# Tuning a minibinder for a Streptomyces amidotransferase-like protein

The starting design is a 63-residue minibinder that lays two helices against its target and pairs a strand with the target's own strands. That target is a type 1 glutamine amidotransferase-like domain-containing protein from Streptomyces.

Target sequence: MDQIVVEMDRDPHELKVAFIPTASNPSTNKEGTENDRAKLRSLGFHVTDVDIAATPQEDLRRALKQADVIFAGGGNTFYLLQEARRSGFDTMLRELIEDGTPYIGSSAGSVLLGPTIEPIKMMDDPKEAPELDSYEGLGLIDFVPLVHYGNEEFVEEYKTALADLYAAGPRFVLVRDHEFLTVHGDQWRING

Starting binder: MRRRLREWLARFLREYMVYRWRRMKFDPEEIEEIIEELERSFERFFDDDGDSGPTFILIAASP

Structure prediction before any mutation:
Amino acid sequence: MDQIVVEMDRDPHELKVAFIPTASNPSTNKEGTENDRAKLRSLGFHVTDVDIAATPQEDLRRALKQADVIFAGGGNTFYLLQEARRSGFDTMLRELIEDGTPYIGSSAGSVLLGPTIEPIKMMDDPKEAPELDSYEGLGLIDFVPLVHYGNEEFVEEYKTALADLYAAGPRFVLVRDHEFLTVHGDQWRING
Amino acid sequence: MRRRLREWLARFLREYMVYRWRRMKFDPEEIEEIIEELERSFERFFDDDGDSGPTFILIAASP
């Protein structure tokens, strides 16, 4: 794919991304979120921030319906789930995905889709979501994408998490830092 | 619309993989093969039968 977006070949209709920065709200360091936003814009998307923690439900539904792609970035997965339930984003997302809108999840945005977010406590602090009373994820995929597999920084955390959930836990798909998953219908694969 | 979307998503993933590869010292020819495979997969998902099944791309970003 060698499509180039330059001023003299501009597409008059830009593809619209609803960019969900919400997972990073508890952090004072927004560099990852800013980098993701900038990267999407560099690829020719028209990127609109949609903070599900701060957007009234009517406005949220409207913004998501206008999007060609929904992108949910990284940060604290527990906080993201809390706000997704409180805002109705969980229901809205399910409807839009069923209607064919693609979703890109990065880190927290990926884990959110599984049957449970509990295993990510090895990396994310659940105390950032004091009103969250269940770690059940959105359940849009039937496995837990457990990220940063093979990263030496998380060896002990991985050993603990896998041991705690080994016999009775959900199915995991262990994803290395350079890998990504593509899912279409009930088919998925690891790429990288 | 789907064609333009597929092209932009593939470009995003290509640039992401090259950035990650530079940190991981992966073989450039293997990365190109993966990208070509991905582009064929996108044709299958979007062009082949018009199936509107869910589409997700799930990325493991560094902390």

On the binder's first helix, L5, W8 and F12 cover a hydrophobic patch that includes target L15, L43 and F71. The second helix reaches target F180 and H184. All structures and binding effects here are computed, not measured in a laboratory.

Every change is in the binder, and each variant is compared with the reference, the best design up to that point.

## L58->A

Problem: Binder L58 rests against target S110 and L181. What does trimming it to alanine do?

Solution: Predicted binding is essentially unchanged, and the reference stays. Alanine keeps both neighbours and the backbone hydrogen bond to target L181, suggesting that strand pairing matters more here than bulk.

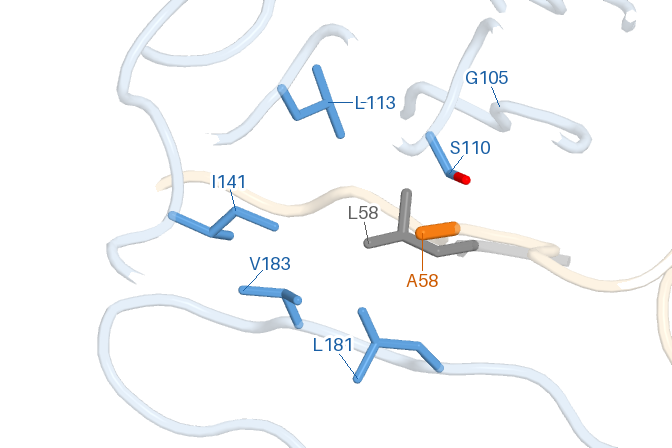
L58->A, with the old side chain gray, the new one orange and target residues, including S110 and L181, blue. These views use one predicted model apiece and draw its polar contacts as dashes; some don't hold up in repeat predictions, and the text doesn't count them.

## G53->M

Problem: Binder G53, in a loop, only grazes target H184 and G185. How does methionine fare?

Solution: Predicted affinity holds about level, so glycine remains. Methionine merely brushes target H184, apparently finding little to grip.

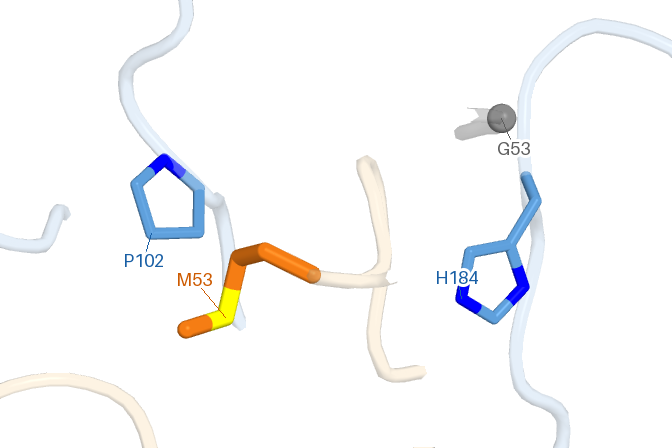
G53->M near target P102 and H184, with the old binder laid onto the new pose.

## T55->I

Problem: In the binder's strand, T55 hydrogen-bonds to target H184 and pairs with the backbone of target Y103. What happens with isoleucine?

Solution: Predicted affinity rises, and this becomes the reference. Isoleucine keeps the pairing and nestles against target P102 and H184, while binder S52 now hydrogen-bonds to that histidine. A nonpolar side chain with threonine's strand-friendly beta branching probably suits the site.

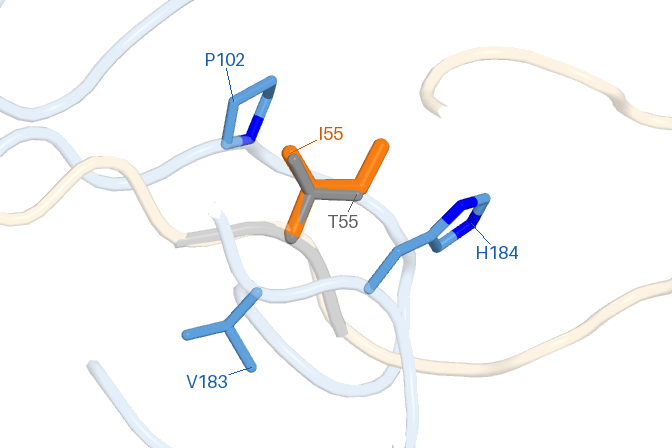
T55->I beside target P102, V183 and H184.

## R11->G/L58->A

Problem: Binder R11, on the first helix, touches target L43 and bonds to its backbone. Binder L58 contacts target Y103, S110 and L181. What if both shrink?

Solution: The pair is expected to hurt and is dropped. The binder cannot be placed reliably, so its new contacts are uncertain. Since L58->A alone is tolerated in the starting design, suspicion falls on glycine, which tends to loosen helices.

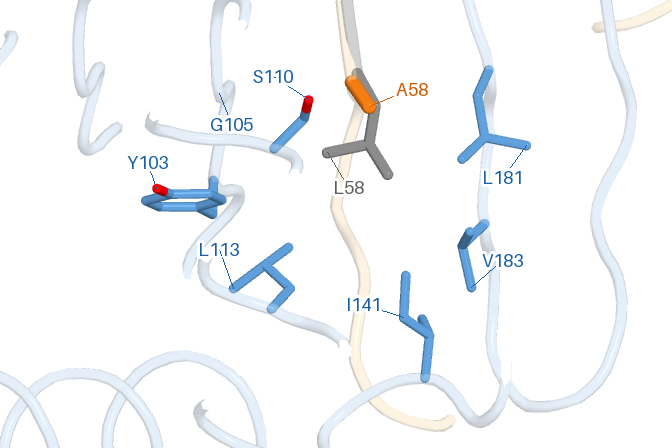
L58->A among target Y103, S110 and L181.

## I34->R/P54->L

Problem: Binder I34, on the second helix, touches target G192, and the loop's P54 lies on target I97. What do arginine and leucine bring?

Solution: Predicted binding is improved, and both changes carry forward. Arginine hydrogen-bonds to the backbone of target G192, while leucine spans target I97 and E98. Either the added bond or the wider packing could be responsible.

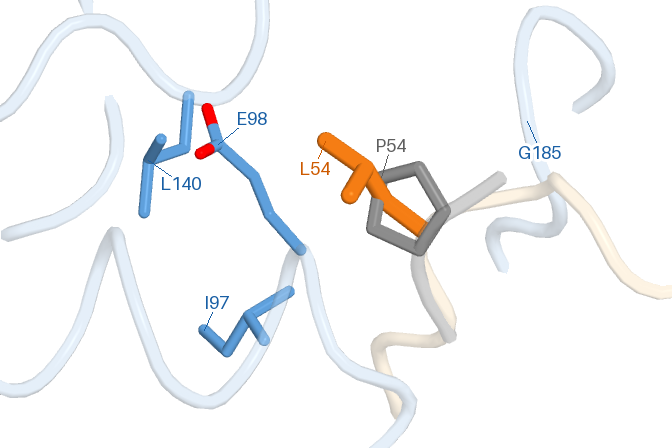
P54->L beside target I97, E98 and G185.

## F45->L

Problem: Binder F45, on the second helix, covers target T182, V183 and H184. How does leucine compare?

Solution: Predicted affinity hardly moves, and the reference stands. Leucine still reaches target T182 and H184, so the aromatic ring seems dispensable.

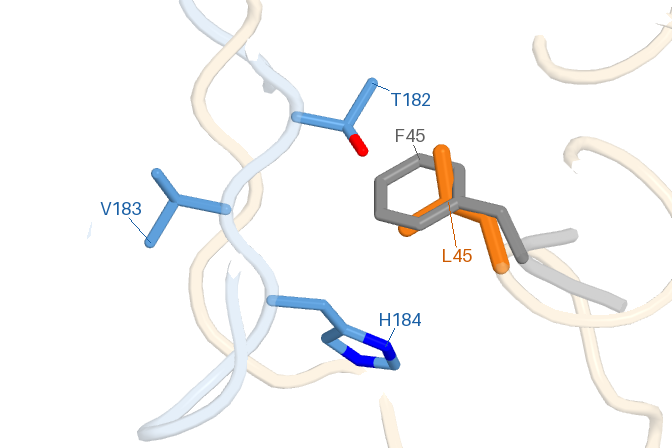
F45->L against target T182, V183 and H184.

## E15->Q/F26->Y

Problem: Binder E15, on the first helix, forms a salt bridge with target K39 and touches target L43. The binder's loop residue F26 leans on target H178. What follows from glutamine and tyrosine?

Solution: Predicted affinity falls, and neither is kept. Tyrosine adds a hydrogen bond to target H178, but glutamine gives up the salt bridge. The lost charge pair is a plausible cause, though it is not tested alone.

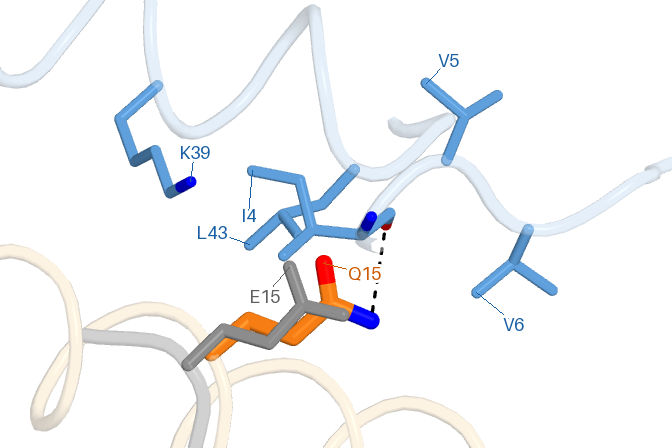
E15->Q near target K39 and L43.

## R4->Y/I57->Y

Problem: Binder R4, early in the first helix, contacts target H13 and L15. In the strand, binder I57 sits on target I104 and pairs with target Y103 and G105. How do two tyrosines fare?

Solution: Predicted binding is reduced, so the reference stays. Binder Y4 bonds to the backbone of target R10 and D11, but binder Y57 loses the pairing with target Y103. Its larger ring may disturb the strand.

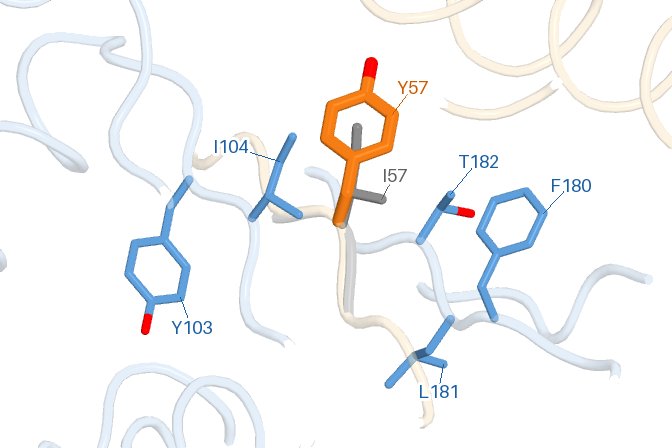
I57->Y among target Y103, I104 and F180.

## L9->Y/G50->L

Problem: Binder L9, on the first helix, fits against target V69 and P102, while the backbone of loop residue G50 bonds to target H184. What if both grow?

Solution: Predicted affinity falls sharply, and the variant is discarded. Tyrosine only skims target P102, and leucine touches target H184 without the hydrogen bond. Lost helix packing and an altered loop may both contribute.

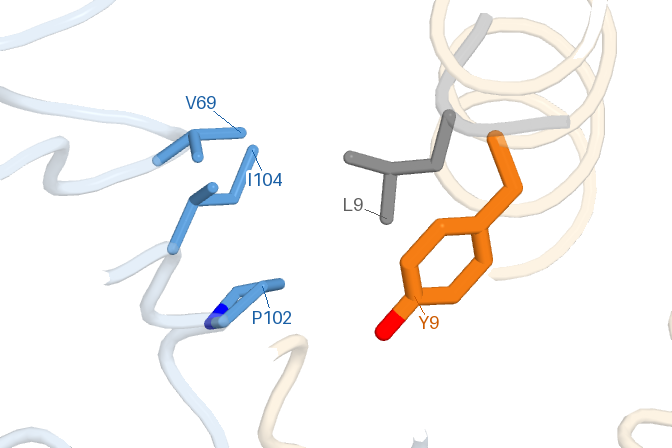
L9->Y near target V69, P102 and I104.

## R2->F/E15->K

Problem: Binder R2, near the chain's start, forms a salt bridge with target D68, as binder E15 does with target K39. What do phenylalanine and lysine do?

Solution: They are expected to hurt badly and are not retained. Both bridges vanish, and binder W8 loses target L43 and F45. Charge matching probably matters here, especially as the new lysine puts a positive charge near target K39.

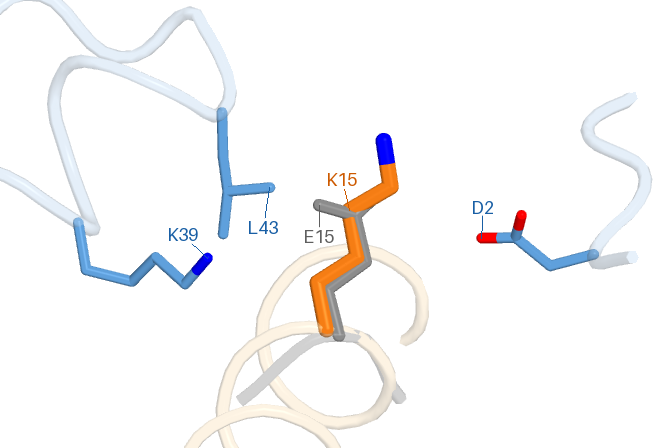
E15->K near target K39 and L43.

## M24->Y

Problem: Binder M24, late in the first helix, lies against target D177 and H178. What is the effect of tyrosine?

Solution: Predicted binding is reduced, and methionine stays. Tyrosine keeps both neighbours and even adds a hydrogen bond to target D177, so the contacts do not explain the loss.

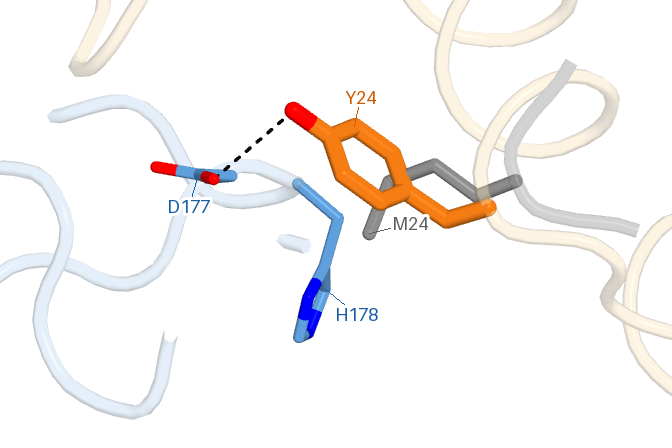
M24->Y beside target D177 and H178.

## I55->L

Problem: Binder I55 pairs through its backbone with target Y103. Does swapping in its isomer matter?

Solution: Predicted affinity falls, so isoleucine is retained. The pairing survives, leaving no explanation in the contacts. Leucine lacks beta branching and may support the strand less well.

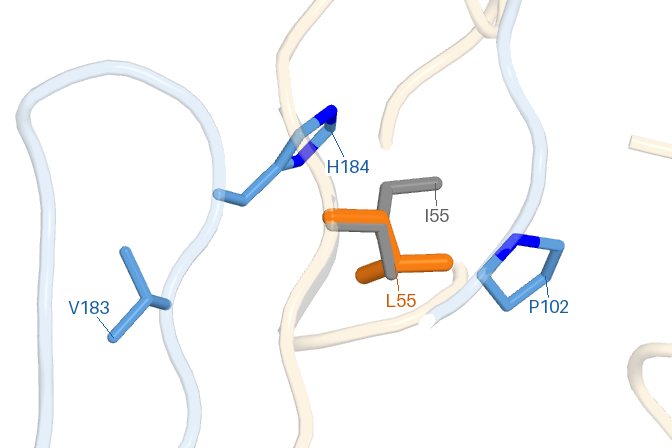
I55->L near target P102, V183 and H184.

## L5->Y/R34->N/A61->Y

Problem: Binder L5 sits among target L15, V69 and P102, binder R34 bonds to target G192, and the tail's A61 lies loosely near target H148 and D177. What comes of replacing all three?

Solution: Predicted binding is greatly reduced, and the reference stands. Binder Y5 trades target V69 for D68, asparagine loses the hydrogen bond, and binder Y61 makes only glancing contact. The cost may come from either loss, but no change is isolated.

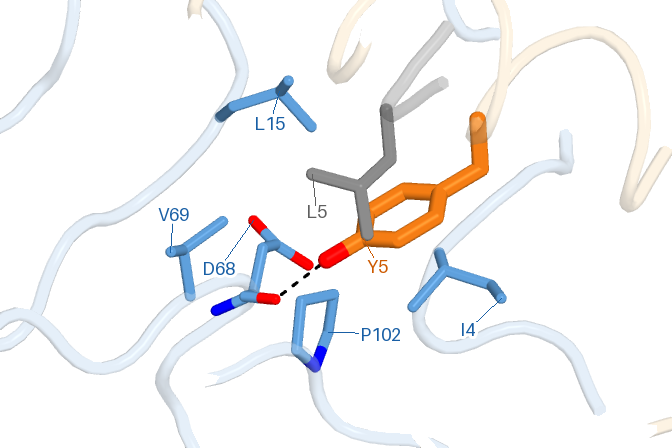
L5->Y among target L15, D68, V69 and P102.

## R11->W/F45->M/G53->T

Problem: Binder R11 now just brushes target L43, binder F45 covers target T182 to H184, and binder G53 grazes target H184 and G185. How does this trio of changes fare?

Solution: It is expected to hurt and is set aside. Tryptophan reaches target I4, M8 and L43, and threonine bonds to target I97 and G185, but methionine holds only target T182. Binder W8 and L13 also lose target L43 and F180, respectively, which may outweigh the gains.

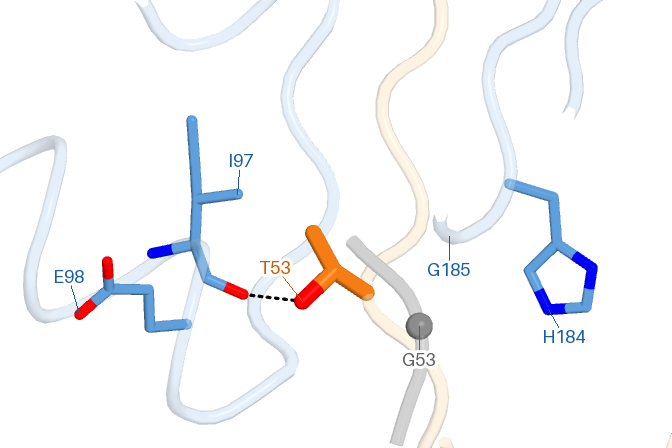
G53->T beside target I97, E98 and G185.

## M17->F/F45->L/I59->P

Problem: Binder M17, on the first helix, touches target F180, and binder F45 covers target T182 to H184. Just past the strand, binder I59 contacts target I104 and S106 and pairs with target G105 and S107. What happens when all three change?

Solution: Predicted affinity rises, making this the reference. Phenylalanine spreads over target H178, E179 and F180, leucine keeps target T182, and proline settles against target V147, V175 and nearby residues.

The strand slips by one residue, so binder I57 now pairs with target L181. Proline has no backbone NH to donate and may encourage that shift. F45->L alone is neutral, which points to the other two changes without separating them.

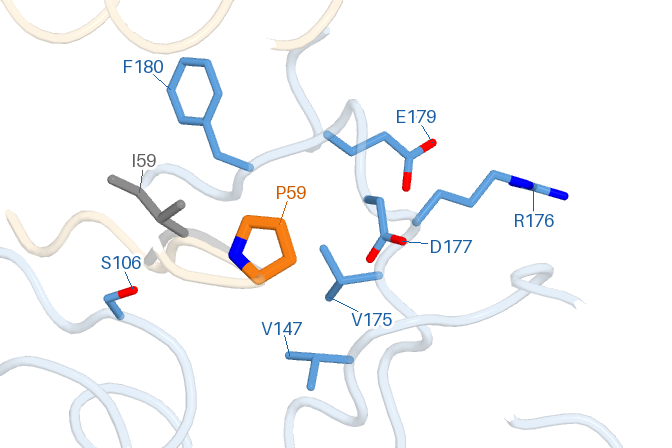
I59->P among target V147, V175, D177 and F180.

## F12->L/I57->L

Problem: Binder F12 contacts a broad patch including target L40, L43, F45 and F71. Binder I57 lies against target S110, F143, P145 and L181. What do two leucines do?

Solution: Predicted binding is about unchanged, and the reference is kept. Binder L12 retains target L40, L43 and F45, while binder L57 gives up only target P145. Enough hydrophobic packing seems to remain.

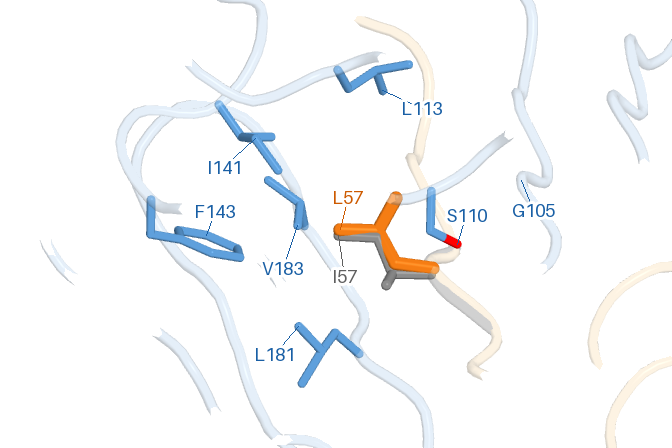
I57->L beside target S110, F143 and L181.

## The resulting design

The best design carries M17->F/I34->R/F45->L/P54->L/T55->I/I59->P. Its predicted binding is far better than the start's, and its interface is modelled with confidence.

Final binder: MRRRLREWLARFLREYFVYRWRRMKFDPEEIEERIEELERSFERLFDDDGDSGLIFILPAASP

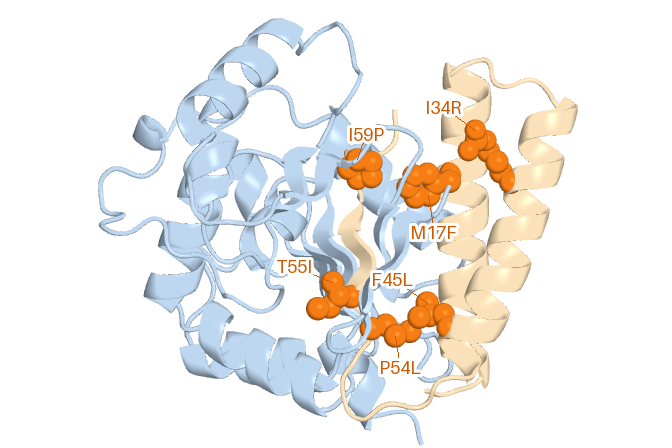
The final complex, with the target pale blue, the binder pale orange and side chains that differ from the start as orange spheres.

## What this target wants

The predictions favor a hydrophobic segment at binder positions 54 to 58, paired by its backbone with target Y103, G105 and S107 on one side and target L181 and V183 on the other. Isoleucine is preferred at binder position 55, though that comparison precedes the strand's shift. Binder F17 and P59 are favored as part of one combination, and R34 and L54 as another.

On the first helix, the models favor nonpolar side chains at binder positions 5, 8, 9 and 12, flanked by a positive residue at 2 and a negative one at 15. Leucine appears sufficient at 12, 45 and 57.

Predicted binding suffers in variants that remove those charges, put glycine at 11, or introduce tyrosine at 5, 9, 24 or 57. Of these, only tyrosine at 24 is tested alone, and it shows that an extra hydrogen bond need not raise predicted affinity.